Designing a nanobody against the bacterial protein A2008_03890

The target is A2008_03890, a small bacterial protein of the UPF0237 family; the sequence used here may be just one domain of it. The site is a patch formed by parts of two helices and their neighboring loops, and the binder is a nanobody of 120 residues. Every structure and outcome described here was computed, and none was measured.

Target sequence: MDGQDRVVVCVIGVNRVGIVSKVSTVVSELNASILDISQTLIGDLFSMIMIIDVAKSNLEFKFLREKLETAGNEMGVKAIVLHENTFRYMHRV

Starting nanobody: DVQLVESGGGLVQPGGSLRLSCAASGDTSSINRMGWYRQAPGKQRELVATIFRKGVTVYADSVKGRFTISRDNAKNTVYLQMNSLRPEDTAVYYCNAYASSESRGGQNYWGQGTLVTVSS

A model of the two together, with the target as the first chain:
Amino acid sequence: MDGQDRVVVCVIGVNRVGIVSKVSTVVSELNASILDISQTLIGDLFSMIMIIDVAKSNLEFKFLREKLETAGNEMGVKAIVLHENTFRYMHRV
Amino acid sequence: DVQLVESGGGLVQPGGSLRLSCAASGDTSSINRMGWYRQAPGKQRELVATIFRKGVTVYADSVKGRFTISRDNAKNTVYLQMNSLRPEDTAVYYCNAYASSESRGGQNYWGQGTLVTVSS
Repeated sequence: MDGQDRVVVCVIGVNRVGIVSKVSTVVSELNASILDISQTLIGDLFSMIMIIDVAKSNLEFKFLREKLETAGNEMGVKAIVLHENTFRYMHRV
Repeated sequence: DVQLVESGGGLVQPGGSLRLSCAASGDTSSINRMGWYRQAPGKQRELVATIFRKGVTVYADSVKGRFTISRDNAKNTVYLQMNSLRPEDTAVYYCNAYASSESRGGQNYWGQGTLVTVSS
């Protein structure tokens, strides 16, 4: 029941040591699991998309988003957090 | 199953403090997080504060800086220290635990509630 929600975390900003580690640590602390990560560097610009399973957090989306956004801010990057339903419905054919 | 028993509610003047306690018993090893929700008359139950097994805490914006959640693992007990109380904090406060097992998956458990009244 609660085990079916997924969240997309998009991170973009100037690359620096520890961005992935910081975000991944917050995911673990919220009792969530990383399902997939894709990241790239264009010059010094870091870009990442992370898919996480938040079913075991059992926490309203707004609170999850806030924790992950704060993690981005602490690393000087922007974390954009979308619920899976928002992502799927934005790109309907 | 998990059983939750709250205590510490009461009547307090604005600006005052209260400390709520919630003791868990039963299958406590399955608890992923514990915390408090509250429900004022005519409103939906809302999260106040919760603490995860690994110790990270989450607070509603309306209580940040005034309320502190903490945990005593040896007693399977969580505490909510409520400072600088305001009339809008008046509600029934419910202890909550989210727990999971191999056979049943995740379930929410609730205490009976304890009334907090902040009267000016």

Residues are numbered sequentially along each chain, with no antibody numbering scheme. On the target, the helices supplied S28, E29, L30, F63, E66 and K67, while the loops supplied N31 and the stretch from A55 to L59. In the starting model, the nanobody's CDR2 and nearby framework faced the helices, and CDR1 and CDR3 met the loop around target N58.

The first design changed K54 in the nanobody's CDR2, which hydrogen-bonded to target S28, with K54R. Predicted affinity was about the same, so the start remained the best design so far. Arginine kept the bond, suggesting that either long, basic side chain could reach the serine.

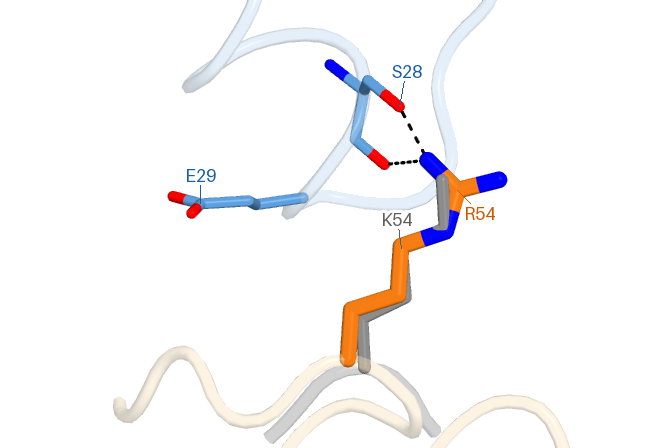
K54R beside target S28 and E29, with the old side chain in gray, the new one in orange and target residues in blue. In every panel, a dashed line is a polar contact in that particular model; only those that persist from model to model count as bonds in the text.

Next came Y59F in CDR2, where the tyrosine only grazed target F63. The calculation had no real preference, and the change was not kept. Phenylalanine made the same glancing contact, so the hydroxyl probably contributed little.

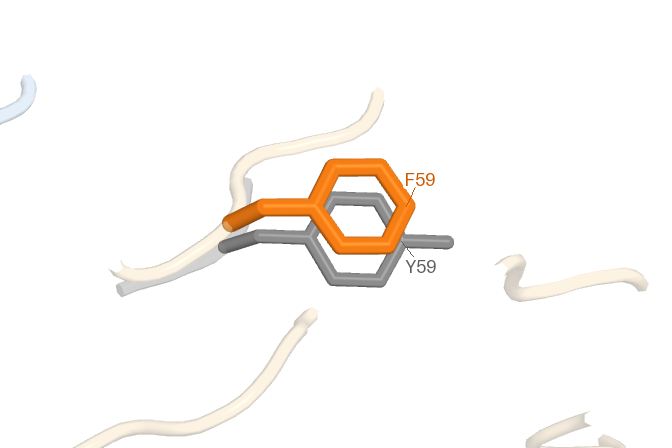
Y59F, with no target residue near enough to be drawn.

F52L altered a CDR2 ring that rested against target L30, N31, S57 and L59. This design was disfavored by the calculation. Leucine still reached L30 and L59 but lost N31 and S57, although nanobody N32 gained contact with target K56, including a bond to its backbone. The smaller side chain probably covered this partly hydrophobic surface less fully.

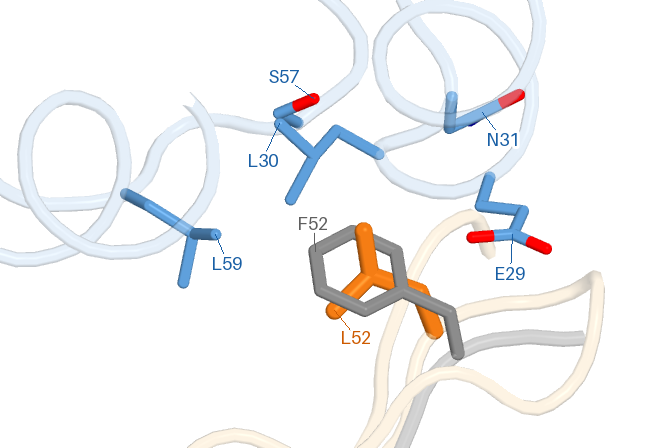
F52L among target E29, L30, N31, S57 and L59.

The following design combined R33Q in CDR1 with S100Y in CDR3. R33 had lain against target N58, hydrogen-bonding to it and to the backbone of S57 and N58, while S100 had no consistent partner. Predicted affinity was higher, and this became the best design so far. Q33 still rested on N58 and bonded to its backbone, and Y100 lay against target A55 and K56. Nanobody Y98 also picked up S57, while F52 lost N31 and S57. A tyrosine covering new surface is a plausible source of the gain, but this design could not separate the two changes.

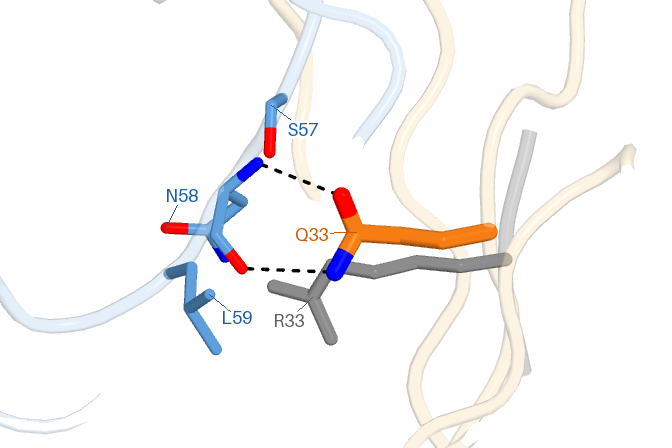
R33Q next to target S57, N58 and L59.

On that new base, V58F in CDR2 was paired with N108D in CDR3. The valine had touched target L59 and F63, and the asparagine had hydrogen-bonded to target N58. The calculation strongly disfavored the pair and could not place the nanobody reliably. A ring may have been too bulky for the valine's spot, or aspartate may have been a poor partner for N58, since its side chain cannot donate a hydrogen bond.

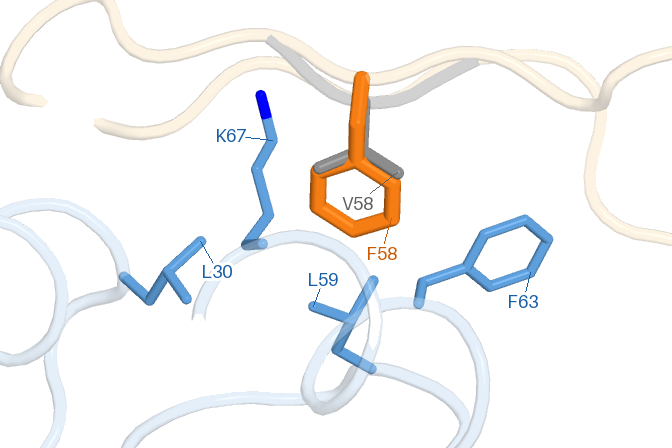
V58F laid onto the earlier pose, with target L30, L59, F63 and K67.

Y59D and Y100I replaced two nanobody tyrosines, the first at the fringe of target F63 and the second against A55 and K56. Predicted affinity was much lower, and no dependable binding position emerged. Isoleucine lacks the broad face of a ring, and aspartate added negative charge on the side facing target E66. Either could have been responsible.

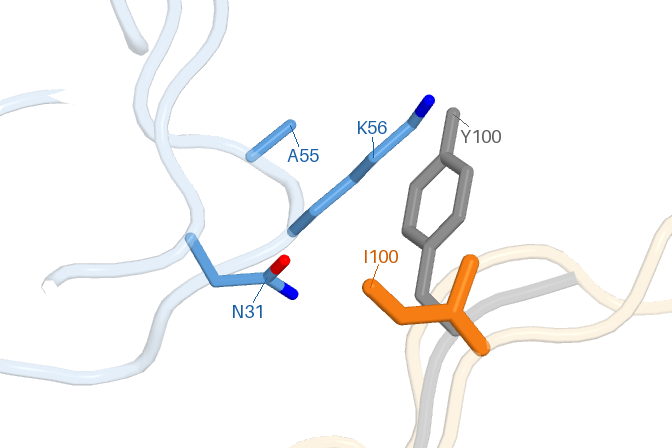
Y100I laid onto the earlier pose, near target N31, A55 and K56.

V56L lengthened a CDR2 side chain that had touched only target E29. The change was favored by the calculation and joined R33Q and S100Y in the best design so far. Leucine kept E29 and also reached L30 and K67. Its extra length probably let it bridge the two helices, meeting another leucine and the carbon stems of the charged residues.

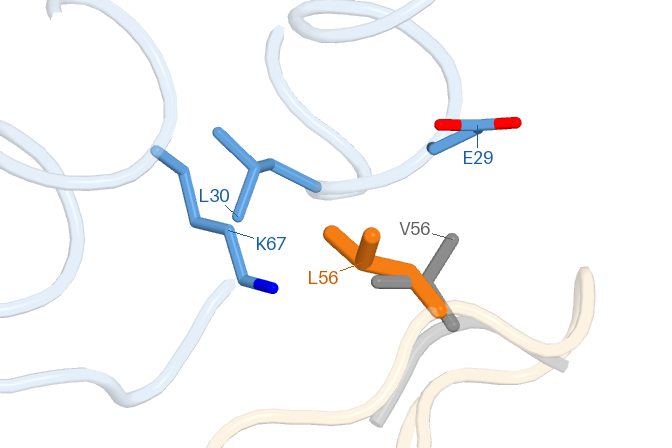
V56L with target E29, L30 and K67.

In CDR3, Y98 now lay along target K56, S57 and N58 and hydrogen-bonded to the backbone of A55. With Y98N, predicted affinity was lower. Asparagine touched only N58, and target N31 traded its contact with nanobody N32 for one with F52. The short side chain apparently could neither span the loop nor reach A55.

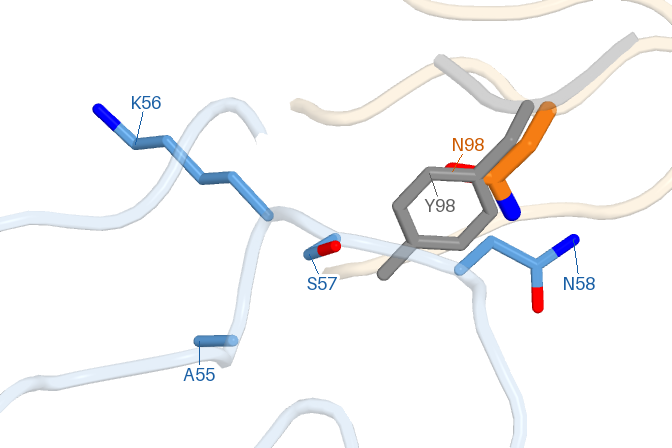
Y98N against target A55, K56, S57 and N58.

Y98N was then tried together with R53L, at a CDR2 arginine that just brushed target N31. This combination was heavily disfavored by the calculation, and its placement was uncertain. Because it fared worse than Y98N alone, R53L seemed to add a cost, which the arginine's faint contact did not explain.

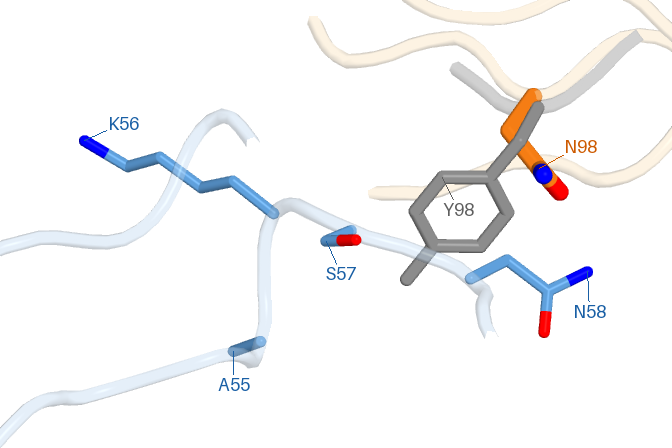
Y98N laid onto the earlier pose, with target A55, K56, S57 and N58.

Another design introduced opposite charges with Q33E and Y100R. Nanobody Q33 had rested on target N58 and bonded to its backbone, and Y100 had covered A55 and K56. Predicted affinity came out far lower. Yet E33 kept the backbone bond and both touched and bonded to S57, while R100 kept the tyrosine's partners and bonded to the A55 backbone. These contacts did not account for the drop, though taking charged groups out of water may have cost more than the bonds repaid.

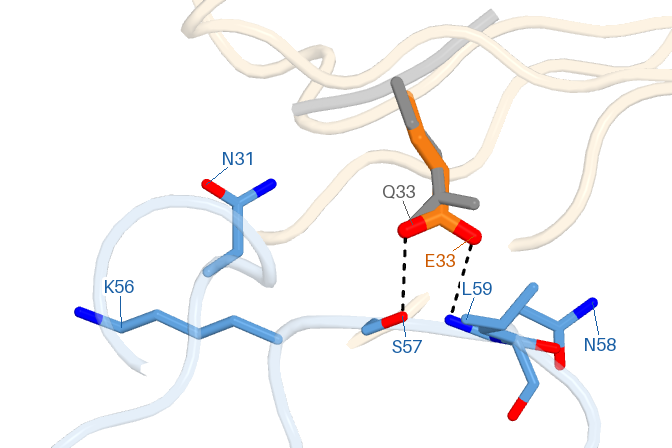
Q33E near target N31, K56, S57, N58 and L59.

Q33R restored the original CDR1 residue in place of the glutamine at target N58, while K54R again replaced the lysine bonded to target S28. Predicted affinity was essentially unchanged, and the best design so far stayed as it was. R33 bonded to the backbone of S57 and N58, and R54 held S28. Nanobody F52 regained N31 and S57, and framework K64 formed a salt bridge with target E66. Since K54R had been neutral alone, this hinted that position 33 accepted either residue and that the earlier gain owed more to S100Y.

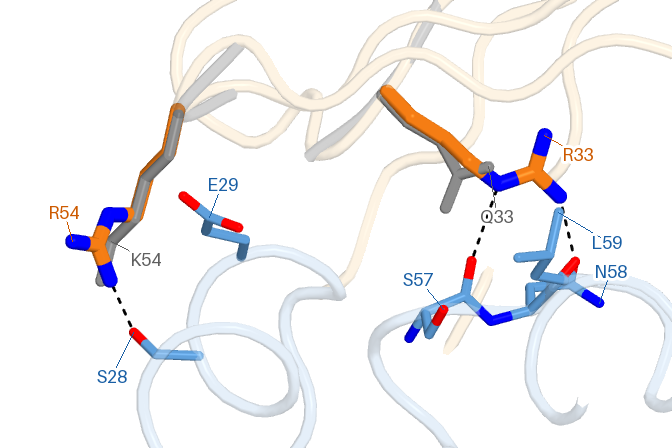
Q33R and K54R with target S28, E29, S57, N58 and L59.

Q33L put a hydrocarbon side chain where the nanobody's glutamine had bonded to the backbone of target N58. The calculation disfavored it by a wide margin and gave no trustworthy arrangement of the complex. Leucine cannot make that bond and may have left the backbone covered but without a partner. Polarity alone might not suffice either, given the design with glutamate.

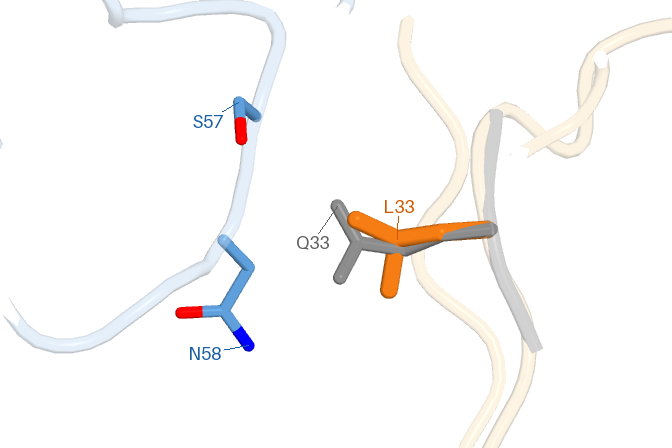
Q33L laid onto the earlier pose, beside target S57 and N58.

Y100R was next made by itself, replacing the CDR3 ring against target A55 and K56. Predicted affinity was lower, even though arginine touched the same residues, nanobody F52 regained S57 and K64 paired with target E66. A positive charge beside K56 was probably less suitable than a neutral ring. The loss was smaller than with Q33E included, suggesting that glutamate had carried its own penalty.

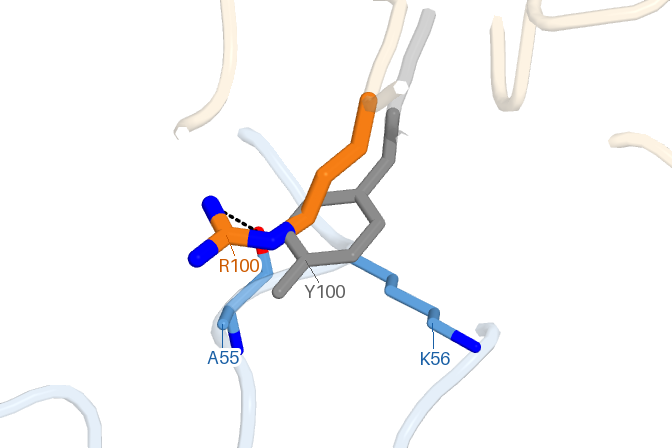
Y100R beside target A55 and K56.

L56N exchanged the CDR2 leucine touching target E29, L30 and K67 for a polar residue of similar size. This was strongly disfavored by the calculation, which left the binding position unresolved. As both valine and leucine had done better, the spot seemed to call for a nonpolar side chain despite its charged neighbors.

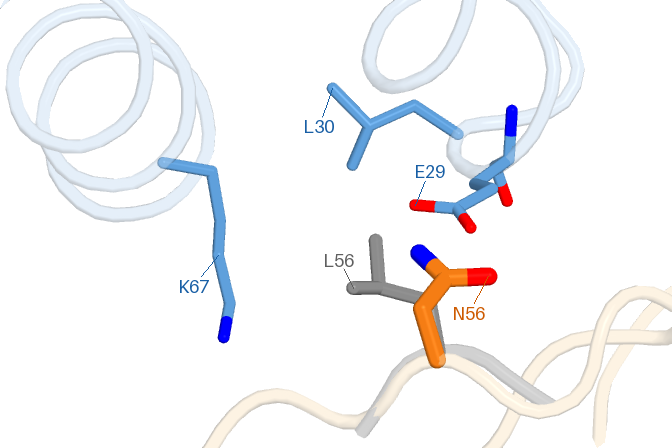
L56N laid onto the earlier pose, among target E29, L30 and K67.

With F52D, an acid replaced the nanobody ring resting on target L30 and L59. Predicted affinity was far lower, and no credible complex was found. Where leucine had at least preserved the hydrophobic contact, aspartate would have put a charge against two leucines and close to E29, a likely reason for the larger loss.

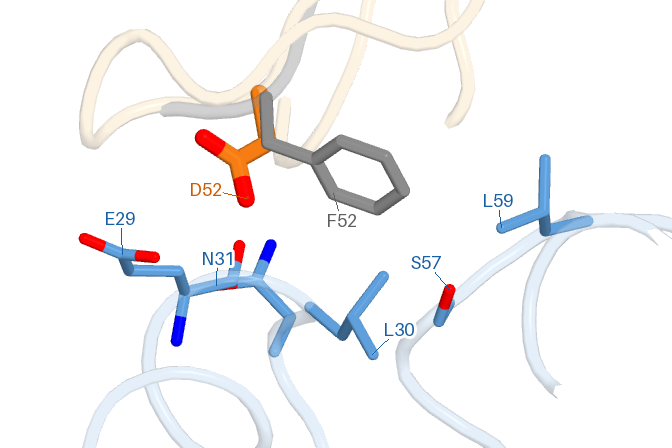
F52D laid onto the earlier pose, with target E29, L30, N31, S57 and L59.

The CDR2 neighbors were changed together in L56F and T57I. L56 had touched target E29, L30 and K67, and T57 had made a backbone hydrogen bond to K67. The calculation strongly disfavored the result. F56 kept all the leucine's partners, but I57 only skimmed K67 and the bond was gone. Either change might have shifted the backbone, so the lost bond could not be blamed on isoleucine alone.

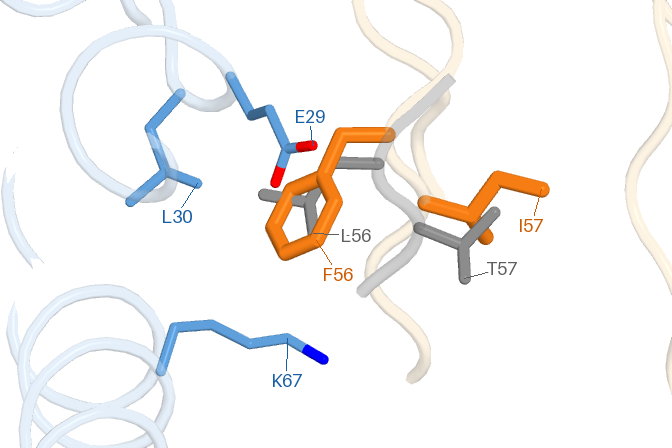
L56F and T57I with target E29, L30 and K67.

Y59F returned alongside Y98K. Nanobody Y59 had been marginal to target F63, whereas Y98 had run along the loop from A55 to N58. Predicted affinity was much lower. F59 still grazed F63, but K98 touched only N58. Nanobody Q33 left N58 for the S57 backbone, Y100 lost A55 and F52 gained N31. Given that Y59F had been neutral earlier, lysine was the likelier cause, perhaps by removing the ring and adding positive charge near target K56.

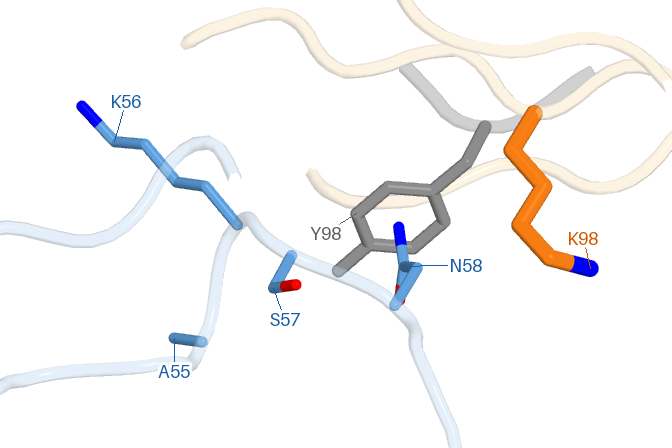
Y98K near target A55, K56, S57 and N58.

N96H and Y98V both fell in CDR3, where N96 had made slight contact with target N58 and Y98 had covered K56 through N58 and bonded to A55. The pair was sharply disfavored by the calculation, with no reliable docking position. Valine's short reach fitted the pattern of other Y98 replacements, but the histidine's share was unknown.

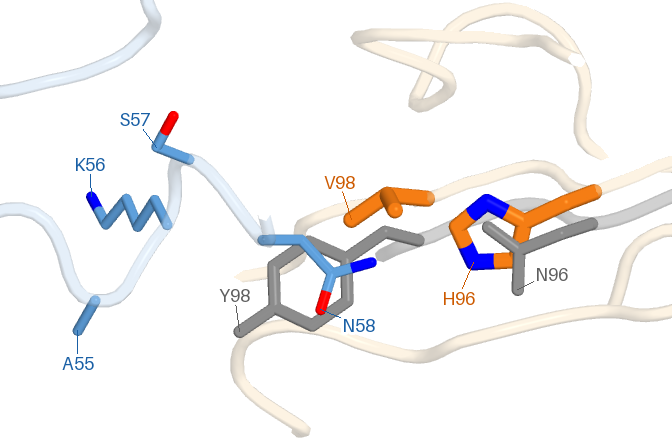
Y98V and N96H with target A55, K56, S57 and N58.

F52Y and L56F enlarged two CDR2 side chains that shared target L30, with F52 also touching L59 and L56 touching E29 and K67. Predicted affinity dropped a long way, and the model could not settle on a placement. Crowding around L30 or a hydroxyl on a hydrophobic surface could explain it, but neither change was tested alone.

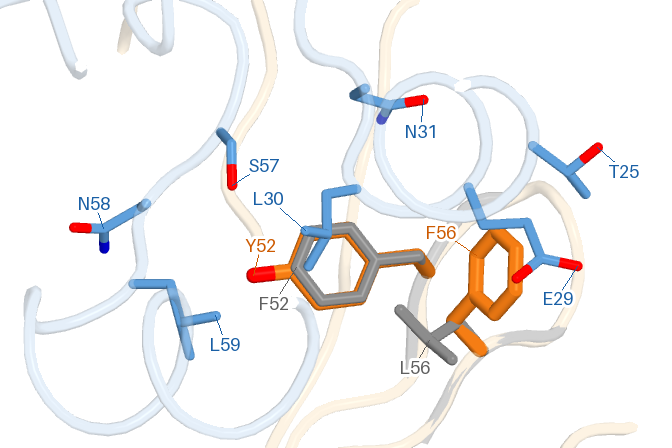
F52Y and L56F laid onto the earlier pose, with target T25, E29, L30, N31, S57, N58 and L59.

The best design overall carried R33Q, V56L and S100Y. Its predicted affinity was far higher than that of the start, although the modelled interface was only moderately confident.

Final nanobody: DVQLVESGGGLVQPGGSLRLSCAASGDTSSINQMGWYRQAPGKQRELVATIFRKGLTVYADSVKGRFTISRDNAKNTVYLQMNSLRPEDTAVYYCNAYAYSESRGGQNYWGQGTLVTVSS

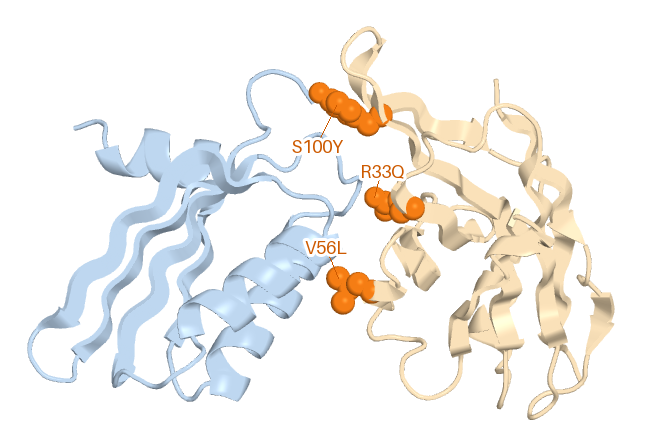
The final complex, with the target in pale blue, the nanobody in pale orange and side chains that differ from the start as orange spheres.

On the helical side of this target, the predictions favored hydrophobic cover of the right size: nanobody F52 against target L30 and L59, and L56 across E29, L30 and K67. The final model also had nanobody V58 and L47 against target F63 and a backbone bond from T57 to K67, though none of these was tested alone. At the edge, nanobody position 54 took lysine or arginine to reach target S28, and position 59 took tyrosine or phenylalanine.

Along the target loop from A55 to N58, the predictions favored tyrosines at nanobody positions 98 and 100, and a long hydrogen-bond donor, glutamine or arginine, at 33 to meet the backbone. Nanobody N32 and N108 added bonds to the K56 backbone and to N58. They argued against shrinking or charging the rings at 52 and 98, putting arginine at 100, making 56 polar, and placing leucine or probably glutamate at 33. Larger side chains in CDR2 also deserve caution, since every design with phenylalanine at 56 or 58 was disfavored, albeit always in company with another change.